Substitutions in a nanobody directed against the UPF0102 protein IJ21_21350

The target was the UPF0102 protein IJ21_21350 from Paenibacillaceae: MNNEYGRMPSALSRRHVTGRKGEQAALEHLERHGYTIIGRNWRCRSGELDLIATEGDRIVFVEVRSRRSVNRFGTPLESVDVRKQLQVRATAQVFLRARGLEHCKIRFDVIAVIIGPGGEIAELKHIEGAF

The starting binder was a nanobody (VHH) of 120 residues: QLQLVETGGGLVKPGGSLRLSCVVSGFTSSLIPIAWVRQAPGKELEWVSDIIWGTNSAYYADSVKGRFTISTDNAKNTLYLQMSSLKPEDTAVYYCARVRNVERREYDYWGQGTQVTVSS

Computed backbone of the complex, before any changes:
Amino acid sequence: MNNEYGRMPSALSRRHVTGRKGEQAALEHLERHGYTIIGRNWRCRSGELDLIATEGDRIVFVEVRSRRSVNRFGTPLESVDVRKQLQVRATAQVFLRARGLEHCKIRFDVIAVIIGPGGEIAELKHIEGAF
Amino acid sequence: QLQLVETGGGLVKPGGSLRLSCVVSGFTSSLIPIAWVRQAPGKELEWVSDIIWGTNSAYYADSVKGRFTISTDNAKNTLYLQMSSLKPEDTAVYYCARVRNVERREYDYWGQGTQVTVSS
Repeated sequence: MNNEYGRMPSALSRRHVTGRKGEQAALEHLERHGYTIIGRNWRCRSGELDLIATEGDRIVFVEVRSRRSVNRFGTPLESVDVRKQLQVRATAQVFLRARGLEHCKIRFDVIAVIIGPGGEIAELKHIEGAF
Repeated sequence: QLQLVETGGGLVKPGGSLRLSCVVSGFTSSLIPIAWVRQAPGKELEWVSDIIWGTNSAYYADSVKGRFTISTDNAKNTLYLQMSSLKPEDTAVYYCARVRNVERREYDYWGQGTQVTVSS
């Protein structure tokens, strides 16, 4: 069943656009800073990994957090609660096993992205070893 | 400073085998994906296979799966592509390339290429 290209479902457009802009910005940031992207939106029963990259001898799992600039209340964007941390760690182990990379050094990072009113990247923070 | 040099191309009959080599210099001990990419006459570049250096994390295009095997030899700083059951449609210039982004098939260093011709 084919969907027509060039049309985006309006019911999901704003939230999906913010999330996709944030992930794209994080990906471009990693590439500019010497990371190589080896996975994106990798999924299994345990959960989902947003971005997976290599830096030197290390595999880096990057949780991407995005918010529009008008939504600044609540927990800091770069903060990841313990339940989510455990889910990401478990999913990462499944990924490592599936790829034969269990013995590689790893790190968990957060990239927090603020999307401005015009859809621009207003702010990006990369927290290495966030959890 | 990374340099990639392909060798091992040639003329081979259909059903035959050939092993391509890519010697990598300027390389540090890193988890870097390296790929084989080919270009047949008049066609666009086609990703063939990639592997994360020094690991068993390898992937193949559907058109070559089961016939081609990618591997590395860290002692010789060499990437290999073992090709079997070759078909005329495998005729192409084969490049090794360092992968910058596996998902987008983006490469930032290329070898000069080696010609593979599969013909009767």

The site centred on the target strand running from T36 to R40, flanked by the helical residues E31 and R99 and by a patch around T54. The nanobody's third complementarity-determining region (CDR3) paired with the strand backbone, while CDR1 lay against the T54 patch and CDR2 reached toward R99. Residues are numbered sequentially along each chain, not by an antibody scheme. All structures and effects on binding were computed, so they are plausible estimates and not measurements.

The first variant combined S30E in CDR1 with E103Y in CDR3, and predicted binding was essentially unchanged. Binder S30 had grazed target G56 and D57, and the glutamate settled against G56. The tyrosine lay on target G39 and R40, as its predecessor had. Binder S57 gained a hydrogen bond to target R99, while binder V102 lost its packing with target I38. The starting design remained the running best.

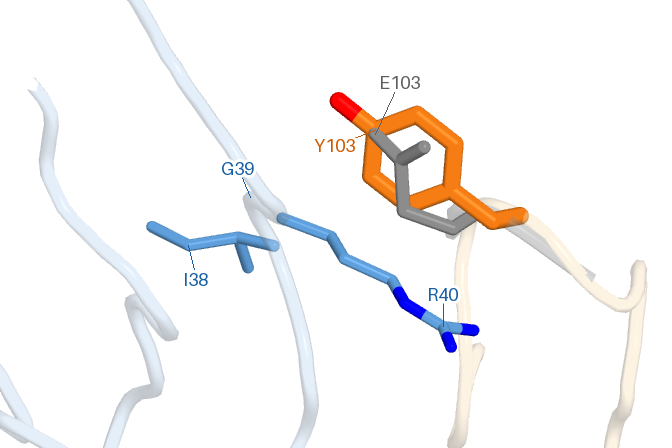
E103Y beside target I38, G39 and R40, with the old side chain in gray, the new one in orange and target residues in blue. Only one of the repeated predictions is pictured each time, with dashes for its possible hydrogen bonds; the text counts only contacts that most of the models share.

With L31D, S57M and R100Y, predicted affinity decreased sharply. Binder L31 had nestled among target T54, D57, R58 and C104, S57 had touched target R99, and R100 had hydrogen-bonded to the target backbone at Y35 and I37. The variant could not be placed reliably. Partly burying a carboxylate in place of leucine was one plausible cost.

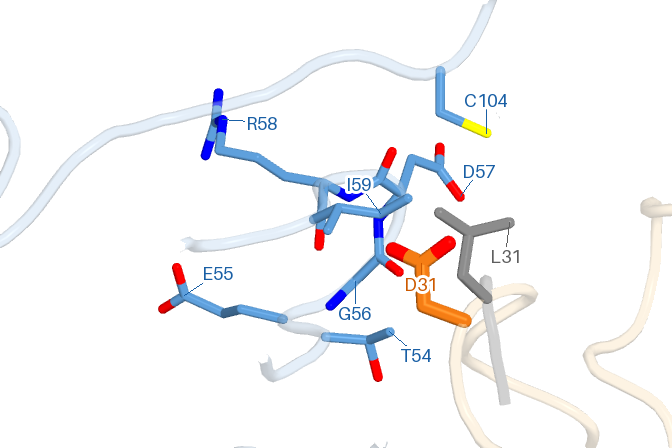
L31D, overlaid on the earlier pose, near target T54, D57, R58 and C104.

The pair S30L and N101W was predicted to destabilize the complex. Binder N101 had hydrogen-bonded to target E31 while resting on I37, whereas binder S30 was peripheral. No dependable pose emerged, but tryptophan may have been too large for the space between helix and strand.

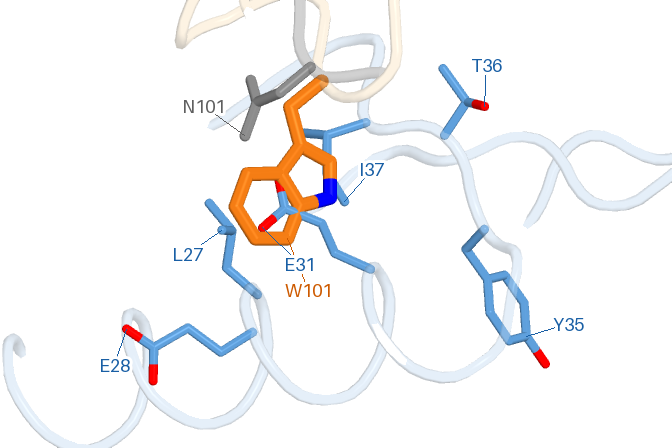
N101W, overlaid on the earlier pose, near target L27, E31 and I37.

Combining R100M with E103S reduced predicted binding and left the binding mode uncertain. Methionine cannot reproduce the arginine's side-chain hydrogen bond to the backbone of target Y35, and serine offers less surface than glutamate to target G39 and R40. Either loss could have contributed.

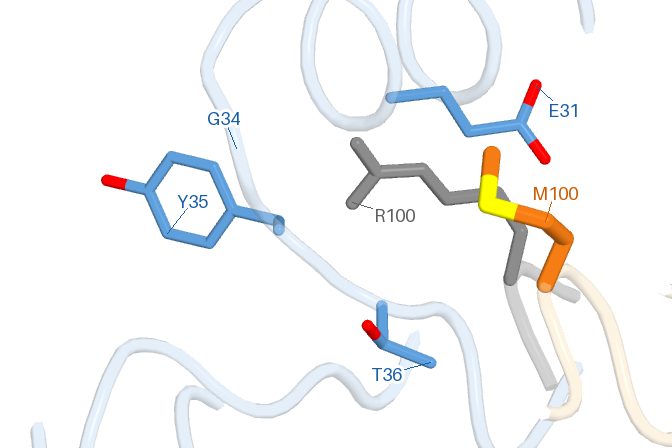
R100M with target E31, G34, Y35 and T36.

For S30T with R100Y, predicted affinity decreased. Threonine was a conservative change at the rim of the interface, so suspicion fell on the tyrosine, whose rigid ring may not reach the backbone of target Y35 as a flexible arginine does. There was no trustworthy structure against which to check this.

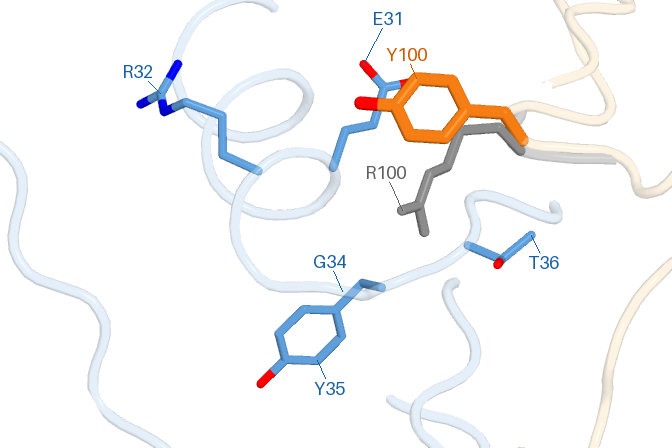
R100Y, superimposed on the earlier pose, beside target E31, G34, Y35 and T36.

The variant carrying I52W and E103R showed greatly reduced predicted binding, and its orientation was unresolved. Binder I52 had made a compact aliphatic contact with target I38, which tryptophan might crowd. Arginine at binder position 103 would also have brought a positive charge next to target R40.

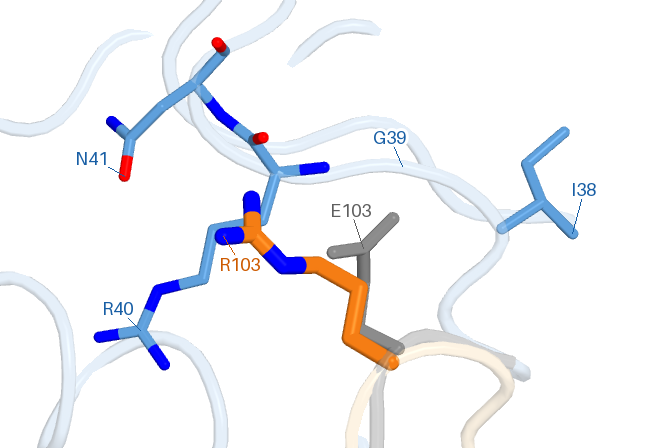
E103R, superimposed on the earlier pose, alongside target I38 to N41.

Together, I32P and A58T were predicted to destabilize the complex severely. Neither original residue had a persistent contact with the target, and the variant had no clear pose, so contacts did not explain the result. Proline restricts the backbone and removes an amide hydrogen, and it may have distorted CDR1 between binder L31 and P33.

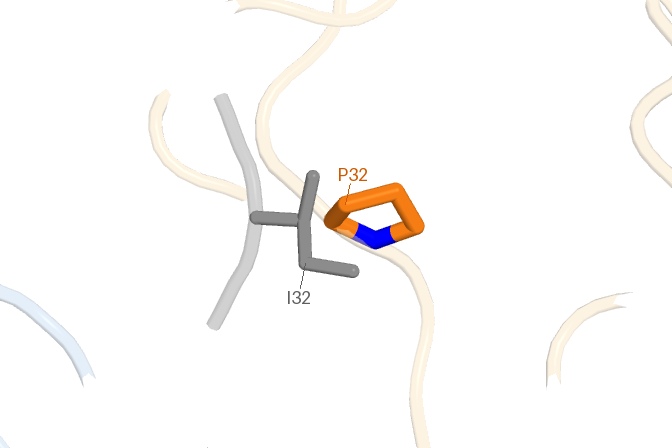
I32P, overlaid on the earlier pose, with no target residue close enough to be drawn.

With I52L and E103V, predicted affinity increased. The leucine kept the contact with target I38 and also reached target L101, apparently bridging the two hydrophobic side chains. Valine preserved the packing against target G39 and R40, suggesting that this contact needed no negative charge. Binder S57 also gained a hydrogen bond to target R99. Both substitutions were carried forward in the new running best.

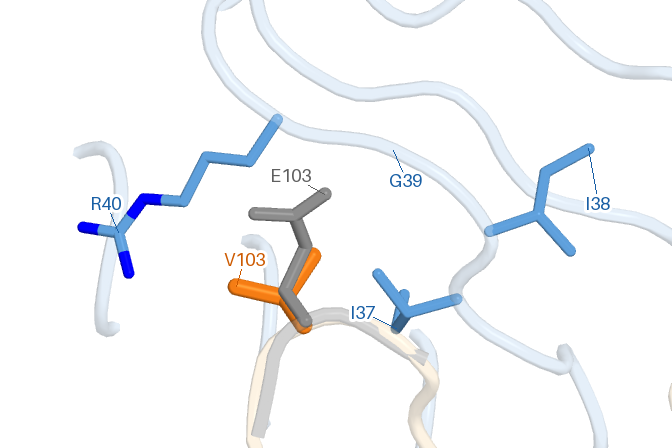
E103V against target I37, I38, G39 and R40.

On this background, N101R and V102M greatly reduced predicted binding. Binder N101 had hydrogen-bonded to target E31, and V102 had paired with the backbone of target I37 while touching I38. Although arginine might seem a good partner for E31, no credible complex was obtained. The longer side chains may have disturbed the backbone pairing, which a β-branched valine tends to support.

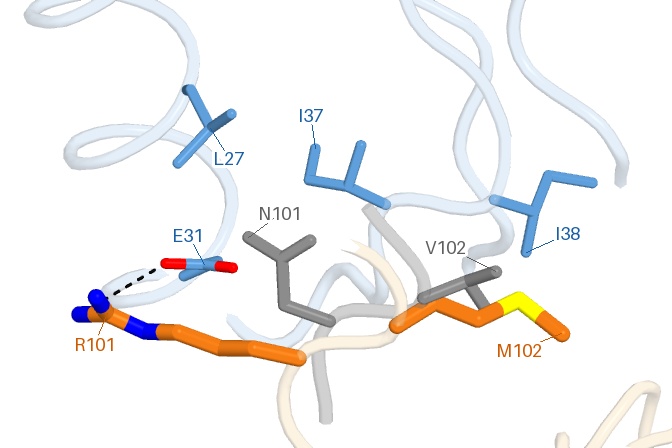
N101R and V102M near target L27, E31, I37 and I38.

Introducing Y59W and E106F was predicted to stabilize the complex. Tryptophan gave up the tyrosine's hydrogen bond to target R99 but still lay against that arginine, a good partner for a broad aromatic ring. Binder S57 ceased to pack there. Phenylalanine made no lasting contact, but it removed a negative charge close to target E31, so relief of repulsion was a reasonable explanation. Both substitutions entered the running best.

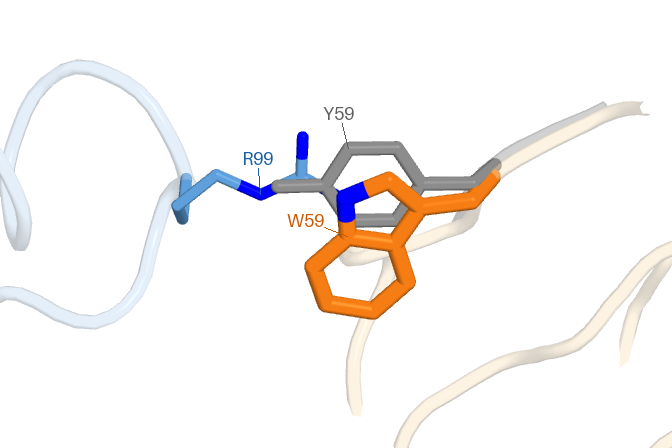
Y59W beside target R99.

Predicted binding was improved by the combination of A58P, R104T and R105G. The nanobody shifted, and the backbone of P58 hydrogen-bonded to target R99, which alanine had only brushed. Binder R104 had formed a salt bridge with target E31 and R105 had lacked a steady partner, whereas T104 and G105 lightly touched the target loop around S10 and S13. Binder P33, V102 and V103 gained packing against target I38, I37 and L27, respectively.

These gains seemingly outweighed the loss of the salt bridge, of binder L31's contact with target C104, and of binder R100's hydrogen bond to target Y35. Smaller side chains may have let CDR3 settle closer, while proline may have steadied CDR2. All three substitutions were kept in the running best.

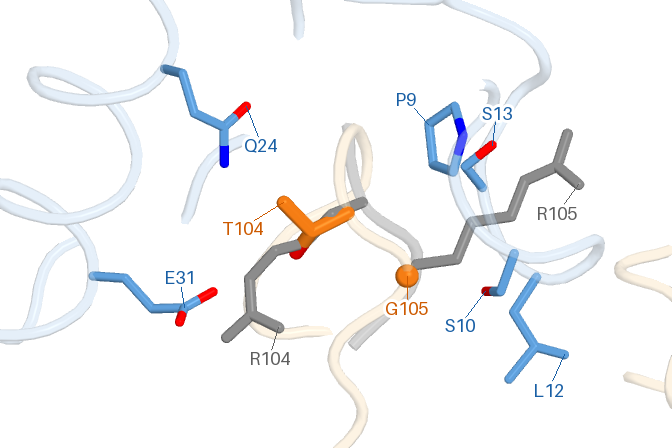
R104T and R105G, with the old binder laid onto the new pose, near target P9, S10, L12, S13 and E31.

Pairing L52V with R100L caused a large decrease in predicted affinity. In the running best, binder R100 hydrogen-bonded to target T36 and the backbone of G34, which a leucine side chain cannot do. Valine was also probably too short to span target I38 and L101. The variant's own contacts could not be assigned.

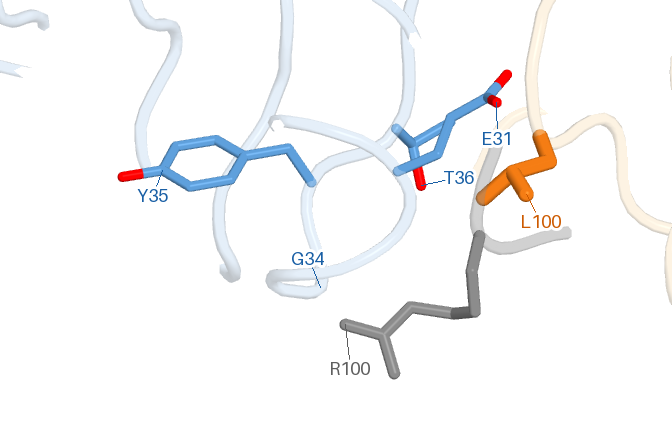
R100L near target E31, G34, Y35 and T36.

The substitutions P33Q, P58L and R100Y were predicted to destabilize the complex strongly, and gave no well-defined pose. Binder P33 had rested on target T36 and I38, and P58 had presented its backbone to target R99. Replacing both prolines may have loosened these loops, in addition to disrupting the arginine's hydrogen bonds to target G34 and T36.

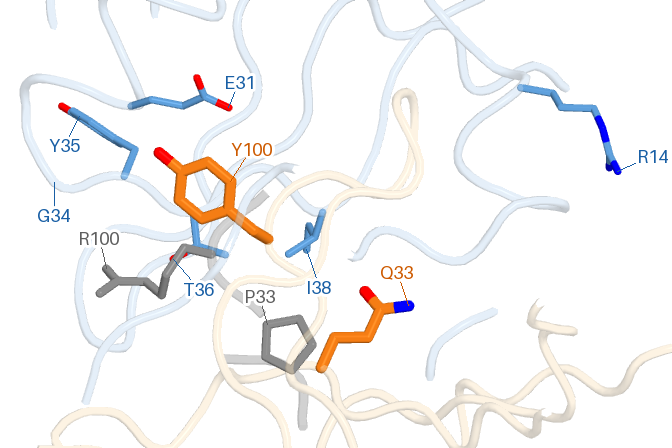
R100Y and P33Q with target E31, G34, T36 and I38.

When P33V, W59Y and V103E were made together, predicted binding was reduced. Valine only skimmed target T36 and I38, where proline had packed. Tyrosine touched target R14, as tryptophan had, and hydrogen-bonded to R99, while glutamate stayed against target L27 and R40. In the altered pose, binder L52 lost target I38, and binder P58 and R100 lost their hydrogen bonds to target R99 and G34. New hydrogen bonds, including those from binder S29 to target G56 and D57, apparently did not compensate.

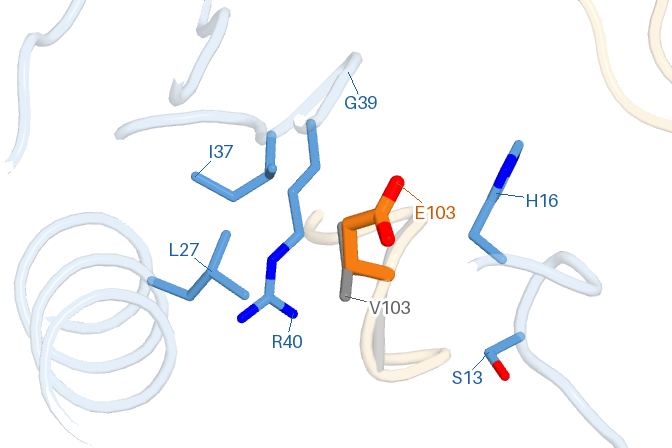
V103E among target L27, I37, G39 and R40.

Predicted affinity decreased with L52I, P58T and W59Y. The nanobody moved, leaving isoleucine in only faint contact with target I38 and L101, and threonine without the proline's backbone hydrogen bond to target R99. Tyrosine hydrogen-bonded to R99 and met target E4 and Y5 in place of R14. These additions near the target's N terminus seemed a poor exchange for the loosening elsewhere in CDR2.

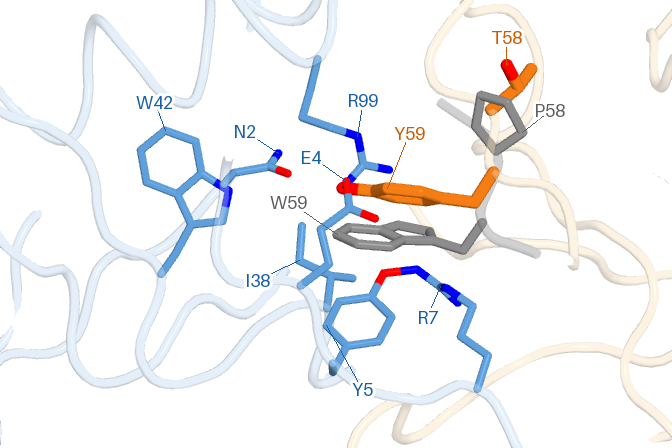
W59Y and P58T near target E4, Y5, I38 and R99.

For S57N with F106R, predicted binding was greatly reduced. Asparagine replaced the serine's hydrogen bond to target R99 with one to that residue's backbone. Arginine formed a salt bridge with target E31, against which binder F106 had come to rest. The pose shifted and binder P58 lost its hydrogen bond to target R99, but these contacts did not readily account for so large an effect.

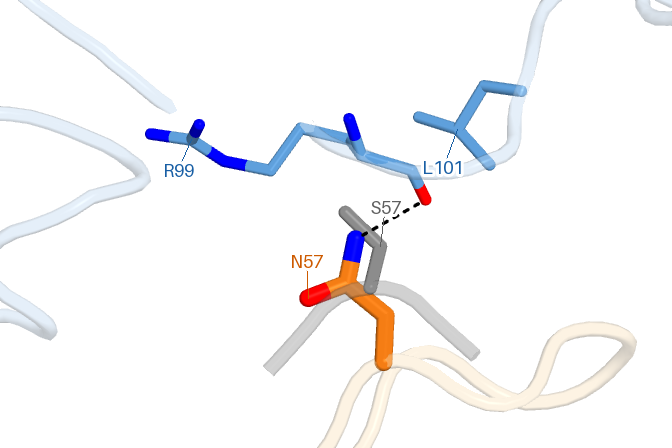
S57N beside target R99 and L101.

A variant with just L52I and W59Y was predicted to destabilize the complex. Isoleucine retained target L101 but lost I38, and tyrosine retained target R99 but lost R14. Although binder P58 was still present, its hydrogen bond to target R99 disappeared as the nanobody moved, suggesting that this bond depended on the surrounding side chains.

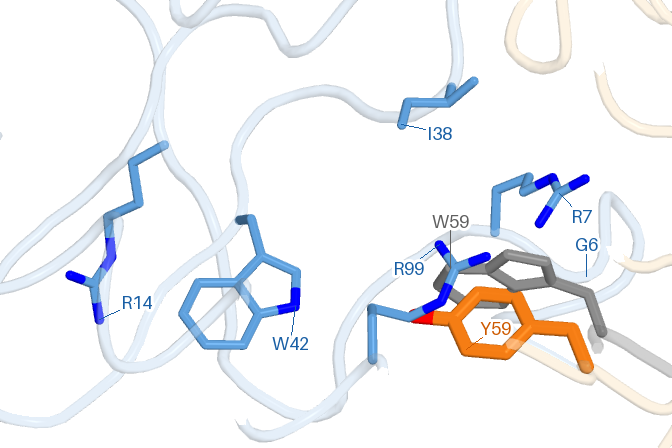
W59Y with target R14, I38, W42 and R99.

With S57K and N101D, predicted affinity decreased steeply, and no reliable arrangement was found. The original residues had hydrogen-bonded to target R99 and E31, respectively. Each substitution replaced a neutral partner with a like charge, lysine beside arginine and aspartate beside glutamate, so repulsion was a likely cause.

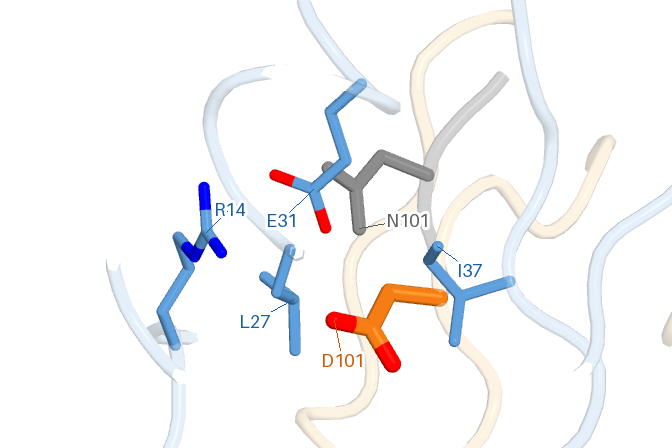
N101D near target R14, L27, E31 and I37.

The best design overall carried I52L, A58P, Y59W, E103V, R104T, R105G and E106F. Its interface was modelled with confidence, and its predicted binding was far better than that of the start.

Its sequence was: QLQLVETGGGLVKPGGSLRLSCVVSGFTSSLIPIAWVRQAPGKELEWVSDILWGTNSPWYADSVKGRFTISTDNAKNTLYLQMSSLKPEDTAVYYCARVRNVVTGFYDYWGQGTQVTVSS

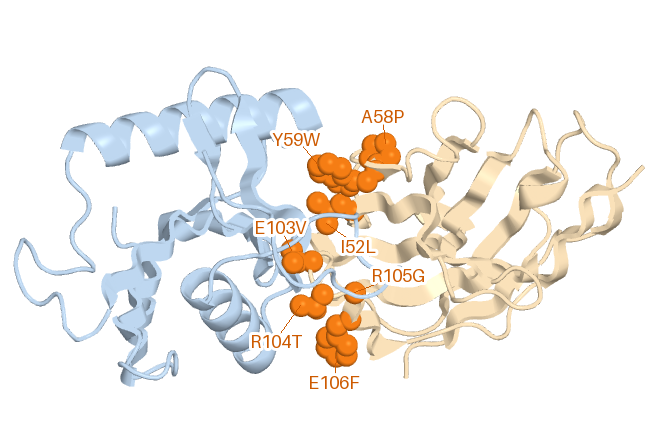
The whole final complex, with the target in pale blue, the binder in pale orange and the side chains that differ from the start as orange spheres.

Because substitutions were always made in groups, the preferences of individual positions remained inferences. The predictions favored a CDR3 that paired with the backbone of target I37 through binder R100 and V102. Arginine at position 100 also supplied hydrogen bonds to target G34 and T36, and every variant that replaced it fared worse. A small neutral amide at binder position 101 suited target E31, followed by compact valines at 102 and 103, small residues at 104 and 105, and an uncharged aromatic at 106.

Around this core, the predictions favored binder L31 against the target T54 patch, P33 over the target strand, and L52 between target I38 and L101. Target R99 was best met by a small hydroxyl at binder position 57, proline at 58 and tryptophan at 59. In the final model, binder L45, W47, Y107 and W110 also gathered around target L12, and binder D50 formed a salt bridge with target R14, although these positions were never varied. The predictions disfavored variants that put a charge at binder position 31, bulky side chains at 52 or 101, proline at 32, or like charges next to target E31, R40 and R99. Added hydrogen bonds or salt bridges brought no net predicted benefit when they came with a looser fit of CDR2.